# Designing a minibinder for a Veillonella DUF4367 protein

The target is a DUF4367 domain-containing protein from Veillonella.

Target sequence: MDIIRVELEEKYIADAEPREECIAFSVYIKSGDFSGRGTFVYTVNEFRELISQLKLIYITLDGEVRIAYDDSDDYVHIICNSYGHIKVEAQLGGSWRDNWVKLLLNTDQTVLNDVIQQCNSILKK

Starting binder: NEKEIEIVKMLIEALEEIKKSGKPSKLNEKYSKAIAEEVYEGRESAEESGNKELAELLKELRELFLELLKLEKELAKKKEERKKKQ

Co-folded model of the target and the binder:
Amino acid sequence: MDIIRVELEEKYIADAEPREECIAFSVYIKSGDFSGRGTFVYTVNEFRELISQLKLIYITLDGEVRIAYDDSDDYVHIICNSYGHIKVEAQLGGSWRDNWVKLLLNTDQTVLNDVIQQCNSILKK
Amino acid sequence: NEKEIEIVKMLIEALEEIKKSGKPSKLNEKYSKAIAEEVYEGRESAEESGNKELAELLKELRELFLELLKLEKELAKKKEERKKKQ
Repeated sequence: MDIIRVELEEKYIADAEPREECIAFSVYIKSGDFSGRGTFVYTVNEFRELISQLKLIYITLDGEVRIAYDDSDDYVHIICNSYGHIKVEAQLGGSWRDNWVKLLLNTDQTVLNDVIQQCNSILKK
Repeated sequence: NEKEIEIVKMLIEALEEIKKSGKPSKLNEKYSKAIAEEVYEGRESAEESGNKELAELLKELRELFLELLKLEKELAKKKEERKKKQ
């Protein structure tokens, strides 16, 4: 069974100015026999914008979003086509390390809704 | 609840005014995200409460929203086609 799981790793306030509230989270993806986990850091505002974009994609069945941040070449790219099919392309684990993975997952709105619910839960923690 | 129903009705009216104006580009990205937020959260709320009136209004809101987005795409496509011919 193909899985996308978003998990809170840490909430903290950045040391540098501006002292923004930040969310460190991981994305775990399993596609068949292959799996990977990447870690990302967003400000709370950036994380809210990610959720807003995911909801827009879910409601309109159109659009895309890319999860990435500057300290890593990892990414999760979620693309919805006009027929409502969801493609997820991801690089997880950090390509500078000994082991990392590049994944492709073709899925549907159910998995996207699960991702949205997990992100909402992280905001509430 | 009655407050959420009124909010959805107000949004439907606002989108109808945009449609009537013939200027679907007034439905900007920030407004689109707000509409999507309301539809997403409202569907969950309506399901949890068994509120059929709210569910129907949210369906109407989503359909109107999608119609305006389609109109915007069609106008943008026609504008690009005119530029290529000039």

Every structure and outcome here is a computer prediction about the interface, not a laboratory measurement.

## Binder position 33 and the charged contacts

The starting binder is the first template. Its Lys33 forms a salt bridge with target Glu49 and rests against Ser52, Glu44 grazes target Gln117, Arg62 touches target Ile59 and hydrogen-bonds to its backbone, and Leu66 meets target Thr60. What is your verdict on glycine in place of Lys33, aspartate in place of Glu44, glutamate in place of Arg62 and glutamine in place of Leu66: help, hindrance or neither?

A large predicted hindrance. The variant has no reliable placement, perhaps because glycine loosens the helix while two positive side chains disappear.

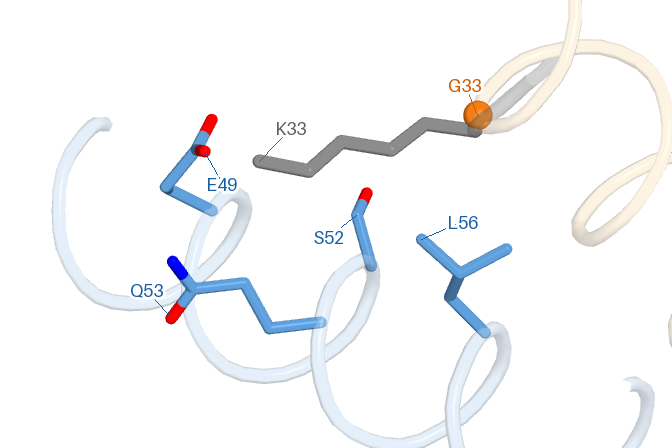
Glycine in place of Lys33 near target Glu49 and Ser52, with the old side chain gray, the new residue orange and the target blue. Each close-up shows one of several predicted models, with close polar atoms joined by dashes; a bond that most other predictions lack is treated as absent in the text.

Binder Glu37 pairs with target Lys55, and binder Arg43 brushes target Tyr58 and Ile59. Would tyrosines in place of Lys33 and Glu37, leucine in place of Arg43 and isoleucine in place of Glu44 leave this binder worse at holding the target, or better?

Far worse, in the prediction. Tyr33 lies against target Ser52, Gln53 and Leu56, but Tyr37 hardly reaches target Lys55. Losing two salt bridges probably contributes.

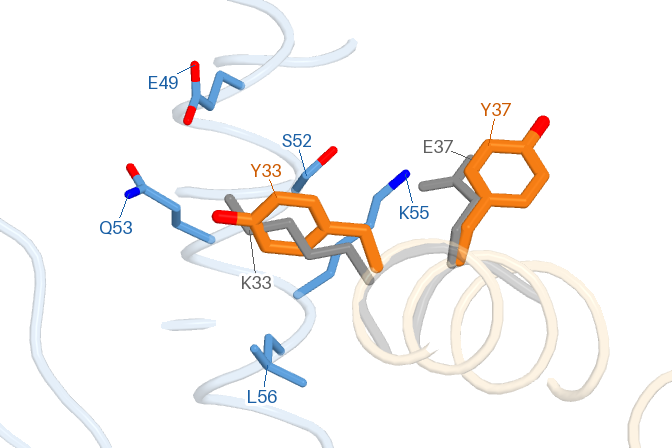
Tyrosines in place of Lys33 and Glu37, with target Glu49, Ser52 and Lys55.

Binder Lys73 forms a salt bridge with target Asp62. Is binding gained or reduced with serine in place of Lys33, tyrosine in place of Glu44 and tryptophans in place of Arg62 and Lys73?

Predicted binding is sharply reduced. No dependable arrangement emerges, possibly because bulky rings cannot replace the charged contacts.

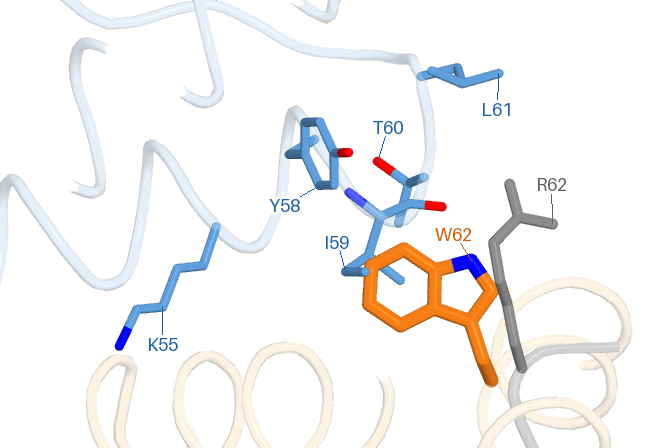
Tryptophan in place of Arg62, overlaid on the template's pose near target Ile59 and Thr60.

## Around target Tyr58 and Ile116

Binder Tyr40 nestles among target Lys55, Tyr58, Ile59, Asn113 and Ile116, hydrogen-bonding to Asn113 and Gln117. Does phenylalanine in place of Tyr40, with glutamine in place of Glu44, strengthen or weaken the complex?

It weakens the modelled complex. Phe40 keeps most of the packing but, lacking a hydroxyl, loses the hydrogen bonds. New ones, from Gln44 to target Gln117 and from binder Glu41 to target Asn120, apparently do not compensate in this variant.

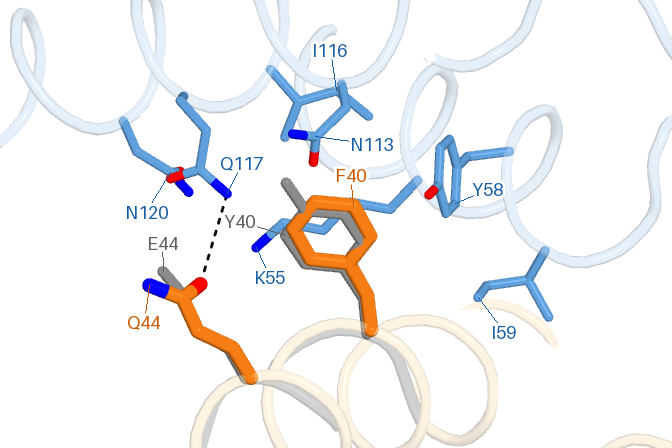
Phenylalanine in place of Tyr40 and glutamine in place of Glu44, with target Tyr58, Asn113 and Gln117.

Binder Met10 has no lasting target contact, Val39 touches target Ile59, and Glu41 pairs with target Lys55. Take serine in place of Met10, isoleucine in place of Val39, phenylalanine in place of Tyr40 and aspartate in place of Glu41: a help, a hindrance or neither?

A predicted help, and this variant becomes the template. Ile39 and Asp41 keep their predecessors' contacts, binder Lys33 now also touches target Gln53, and binder Glu37 hydrogen-bonds to target Ser52. Phe40 again lacks the hydrogen bonds, so their loss is tolerable here. The larger isoleucine may fit more snugly, but no single change can take the credit.

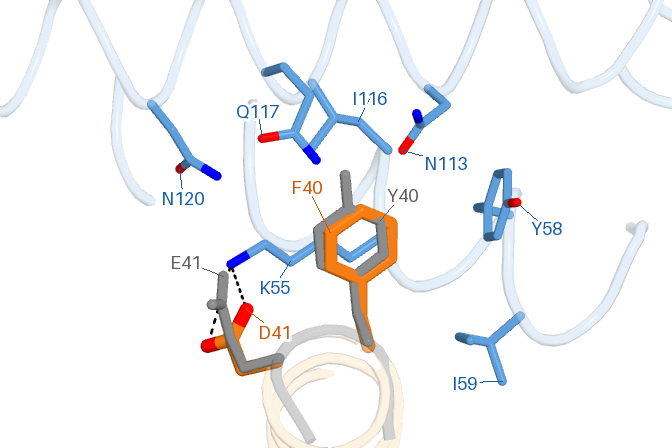
Phenylalanine in place of Tyr40 and aspartate in place of Glu41, with target Lys55, Tyr58 and Ile116.

## Along target Leu56 and Ile59

Binder Ala36 sits against target Leu56 and Ile59, one helical turn from the binder's Lys33. Hypothetically, would proline in place of Lys33 and glycine in place of Ala36 give a worse binder or a better one?

A much worse one, as computed. The binder shifts, neither new residue holds a contact, and binder Phe65 leaves target Thr60. Proline and glycine both tend to destabilize helices, a likely cause.

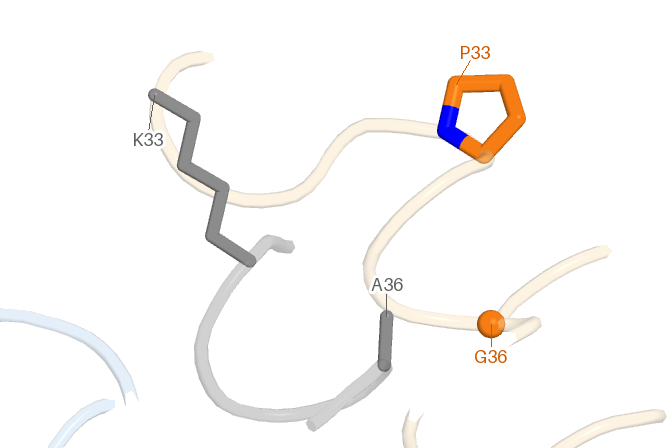
Proline in place of Lys33 and glycine in place of Ala36, with the template overlaid on the variant's pose.

Binder Glu29 makes no consistent contact, while Lys33 still pairs with target Glu49. Is binding gained or reduced with tyrosine in place of Glu29 and leucine in place of Lys33?

Gained, by prediction, and both changes join the template. Tyr29 hydrogen-bonds to target Gln53 and leans on Leu56, while Leu33 covers target Ser52, Gln53 and Leu56. Together they seem to repay the lost salt bridge by burying more nonpolar surface.

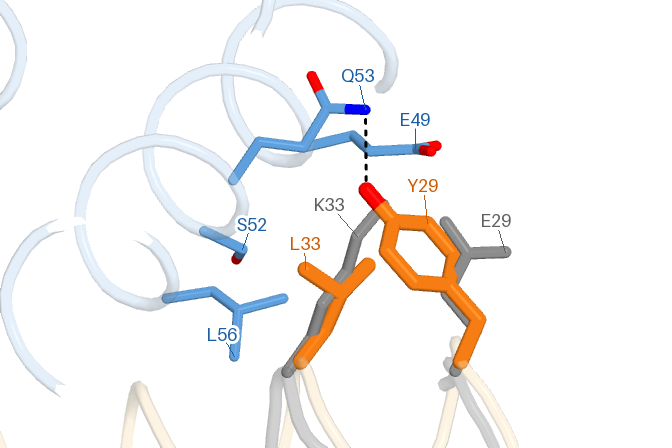
Tyrosine in place of Glu29 and leucine in place of Lys33, with target Ser52, Gln53 and Leu56.

In this template, Glu44 hydrogen-bonds to target Gln117, and Ala36 still faces target Leu56 and Ile59. Does threonine in place of Ala36, with tyrosine in place of Glu44, strengthen or weaken the complex?

It greatly weakens the predicted complex, leaving the binder's position uncertain. Branched threonine may crowd a space that suits alanine, though the loss of Glu44 could also matter.

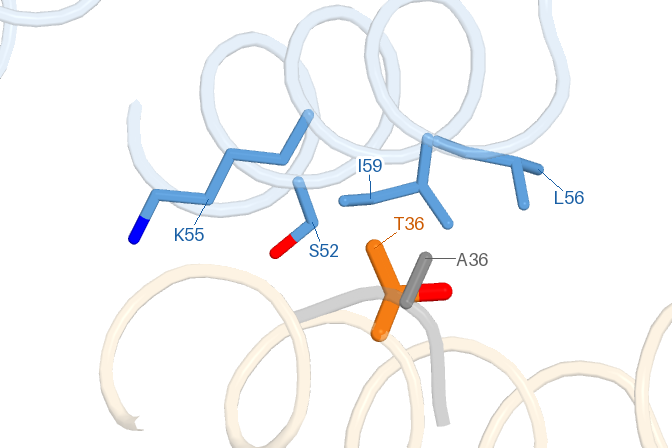
Threonine in place of Ala36, with target Leu56 and Ile59.

Binder Ala36 and Arg62 both touch target Ile59. How would you judge arginine in place of Ala36 and glutamate in place of Arg62: help, hindrance or neither?

A severe hindrance in the prediction, with no trustworthy placement. A long, charged side chain probably fits poorly against the hydrophobic patch that alanine covers.

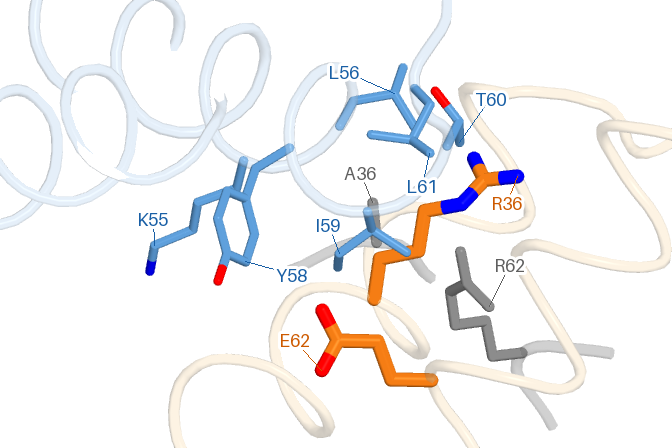
Arginine in place of Ala36 and glutamate in place of Arg62, with target Leu56 and Ile59.

Binder Arg62 bonds to the backbone of target Ile59, and binder Leu66 rests on target Thr60. With asparagine in place of Arg62 and methionine in place of Leu66, would the binder be worse at gripping the target, or better?

Neither: predicted binding is about the same, and the template stays. Met66 keeps the contact with target Thr60, while Asn62 only skims target Ile59. The backbone hydrogen bond looks dispensable, unless methionine offsets its loss.

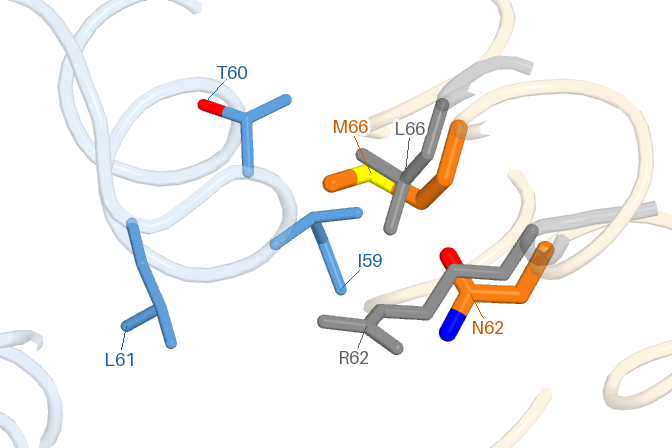
Asparagine in place of Arg62 and methionine in place of Leu66, with target Ile59 and Thr60.

Binder Tyr29, Leu33 and Ala36 all touch target Leu56, and Lys73 pairs with target Asp62. Is binding gained or reduced with leucines in place of Tyr29 and Ala36, phenylalanine in place of Leu33 and serine in place of Lys73?

Greatly reduced, as modelled, and the binder finds no clear seat. Larger side chains at 33 and 36 may overfill the interface, and serine cannot form lysine's salt bridge.

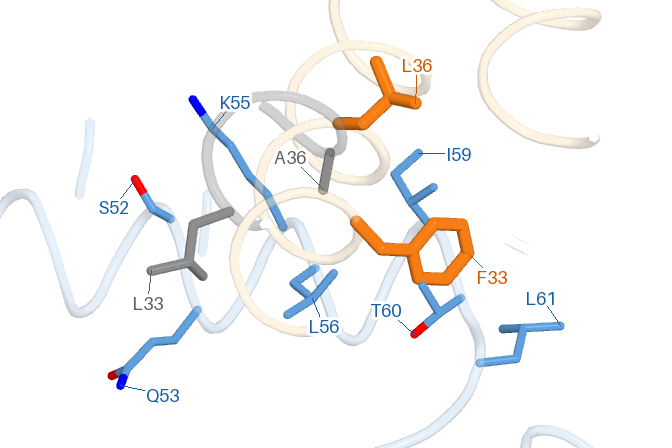
Phenylalanine in place of Leu33 and leucine in place of Ala36, overlaid on the template's pose near target Leu56 and Ile59.

## The binder's aromatic contacts and their neighbors

Binder Phe40 lies against target Lys55, Tyr58, Ile59 and Ile116. Does valine in place of Phe40, again with serine in place of Lys73, strengthen or weaken the complex?

It weakens the computed complex severely, and no convincing arrangement remains. Valine is probably too short to replace the ring, though the missing salt bridge to target Asp62 may share the blame.

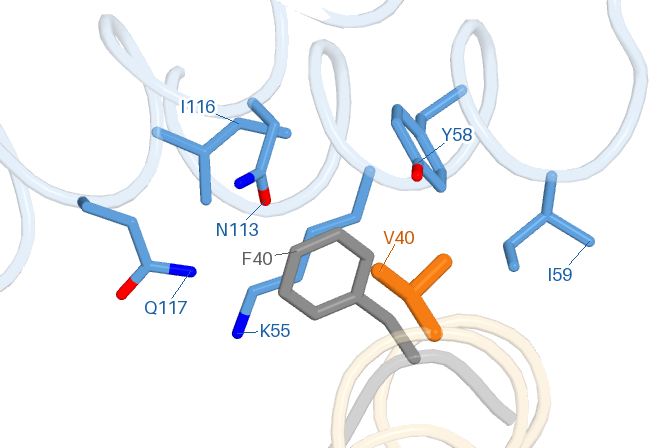
Valine in place of Phe40, overlaid on the template's pose near target Tyr58 and Ile116.

Binder Phe65 spans target Leu56, Ile59 and Thr60, and binder Glu37 engages target Ser52 and Lys55. What do you make of aspartates in place of Tyr29 and Glu37, threonine in place of Arg62 and glutamine in place of Phe65: help, hindrance or neither?

A major predicted hindrance. Asp37 keeps both partners and Thr62 still touches target Ile59, but Asp29 loses contact, Gln65 only grazes the target, and binder Ala36 parts from target Ile59. Removing two aromatic rings from the hydrophobic patch is the likeliest cause.

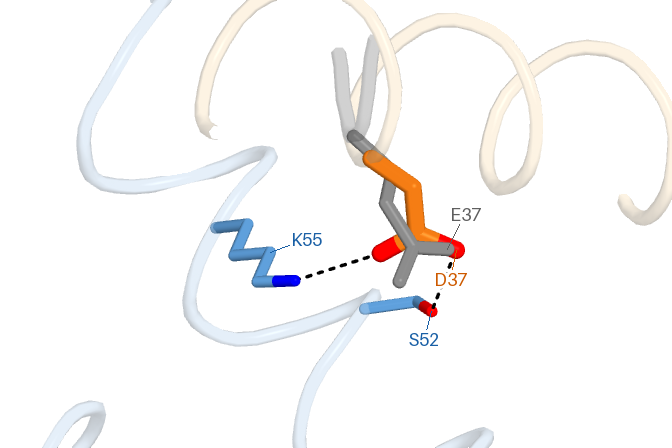
Aspartate in place of Glu37, with target Ser52 and Lys55.

Binder Ala36, Glu37 and Phe40 line the target helix carrying Lys55 and Ile59. Would glutamate in place of Ala36, tryptophans in place of Glu37 and Phe40, and histidine in place of Glu44 turn the binder into a worse partner for the target or a better one?

A far worse one, the prediction says. Without a settled pose, contacts cannot explain it, but a buried charge and oversized rings are plausible problems.

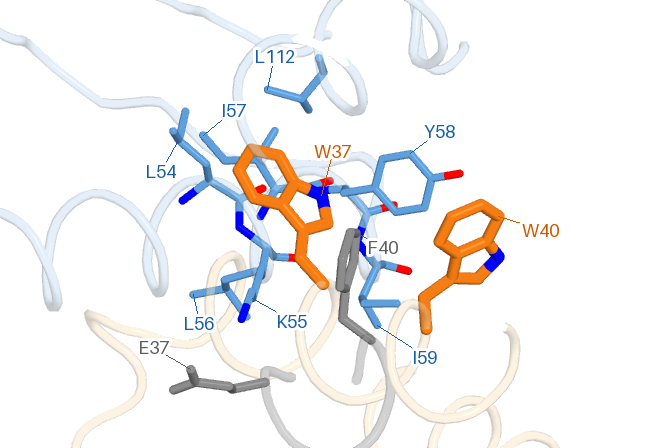
Tryptophans in place of Glu37 and Phe40, overlaid on the template's pose near target Lys55 and Tyr58.

Binder Ala36, Ile39 and Phe65 surround target Ile59, which binder Arg43 just reaches. Is binding gained or reduced with tyrosine in place of Ala36, tryptophan in place of Ile39, valine in place of Arg43 and alanine in place of Phe65?

Expected binding is heavily reduced, and the placement is unresolved. The room freed at position 65 apparently cannot accommodate new rings on the neighboring helix.

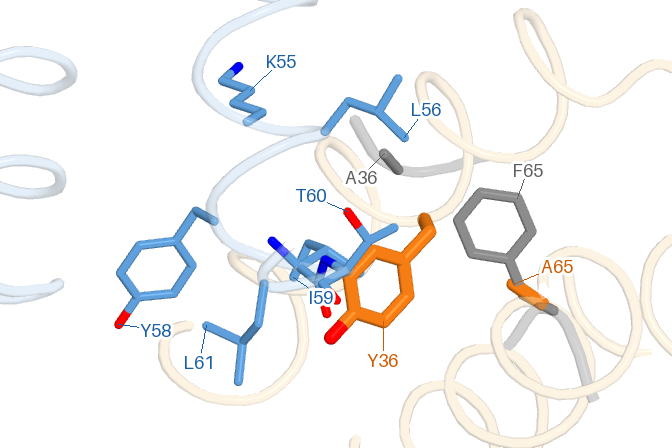
Tyrosine in place of Ala36 and alanine in place of Phe65, overlaid on the template's pose near target Leu56 and Ile59.

Binder Phe40 and Asp41 both contact target Lys55, while Glu44 and Lys73 hold target Gln117 and Asp62, respectively. Do lysine in place of Phe40, prolines in place of Asp41 and Lys73, and glutamine in place of Glu44 strengthen or weaken the complex?

They weaken the predicted complex drastically, leaving no credible placement. Lysine may repel target Lys55, and the prolines remove salt-bridge partners and probably distort two helices.

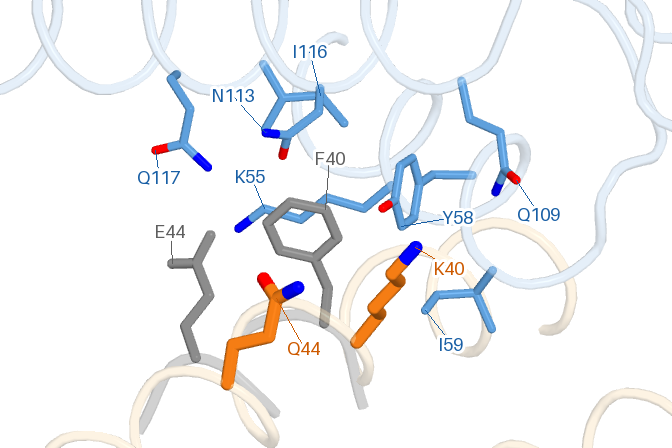
Lysine in place of Phe40 and glutamine in place of Glu44, overlaid on the template's pose near target Lys55, Tyr58 and Gln117.

## The whole interface

The best design carries Ser10, Tyr29, Leu33, Ile39, Phe40 and Asp41 as its changes from the start. It is predicted to bind better than the starting binder, with a confidently modelled interface.

Final binder: NEKEIEIVKSLIEALEEIKKSGKPSKLNYKYSLAIAEEIFDGRESAEESGNKELAELLKELRELFLELLKLEKELAKKKEERKKKQ

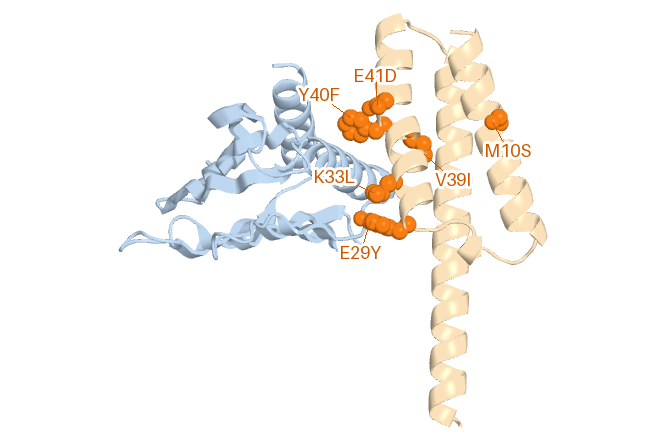
The final complex, with the target pale blue, the binder pale orange and side chains that differ from the start as orange spheres.

The predictions favor a binder that covers target Leu56, Tyr58 and Ile59 with well-fitted hydrophobic side chains: aromatic rings at binder positions 29, 40 and 65, leucine at 33, isoleucine at 39 and a small alanine at 36. Every variant replacing that alanine fares far worse, although each carries other changes too.

Around this core, they favor acidic residues at 37 and 41 for target Lys55, and the best design retains Glu44 for target Gln117 and Lys73 for target Asp62. Binder positions 62 and 66 allow some latitude, accepting asparagine and methionine together. The predictions argue against proline or glycine in the contacting helices, bulk or charge at 36, and small or polar substitutes for the aromatic rings.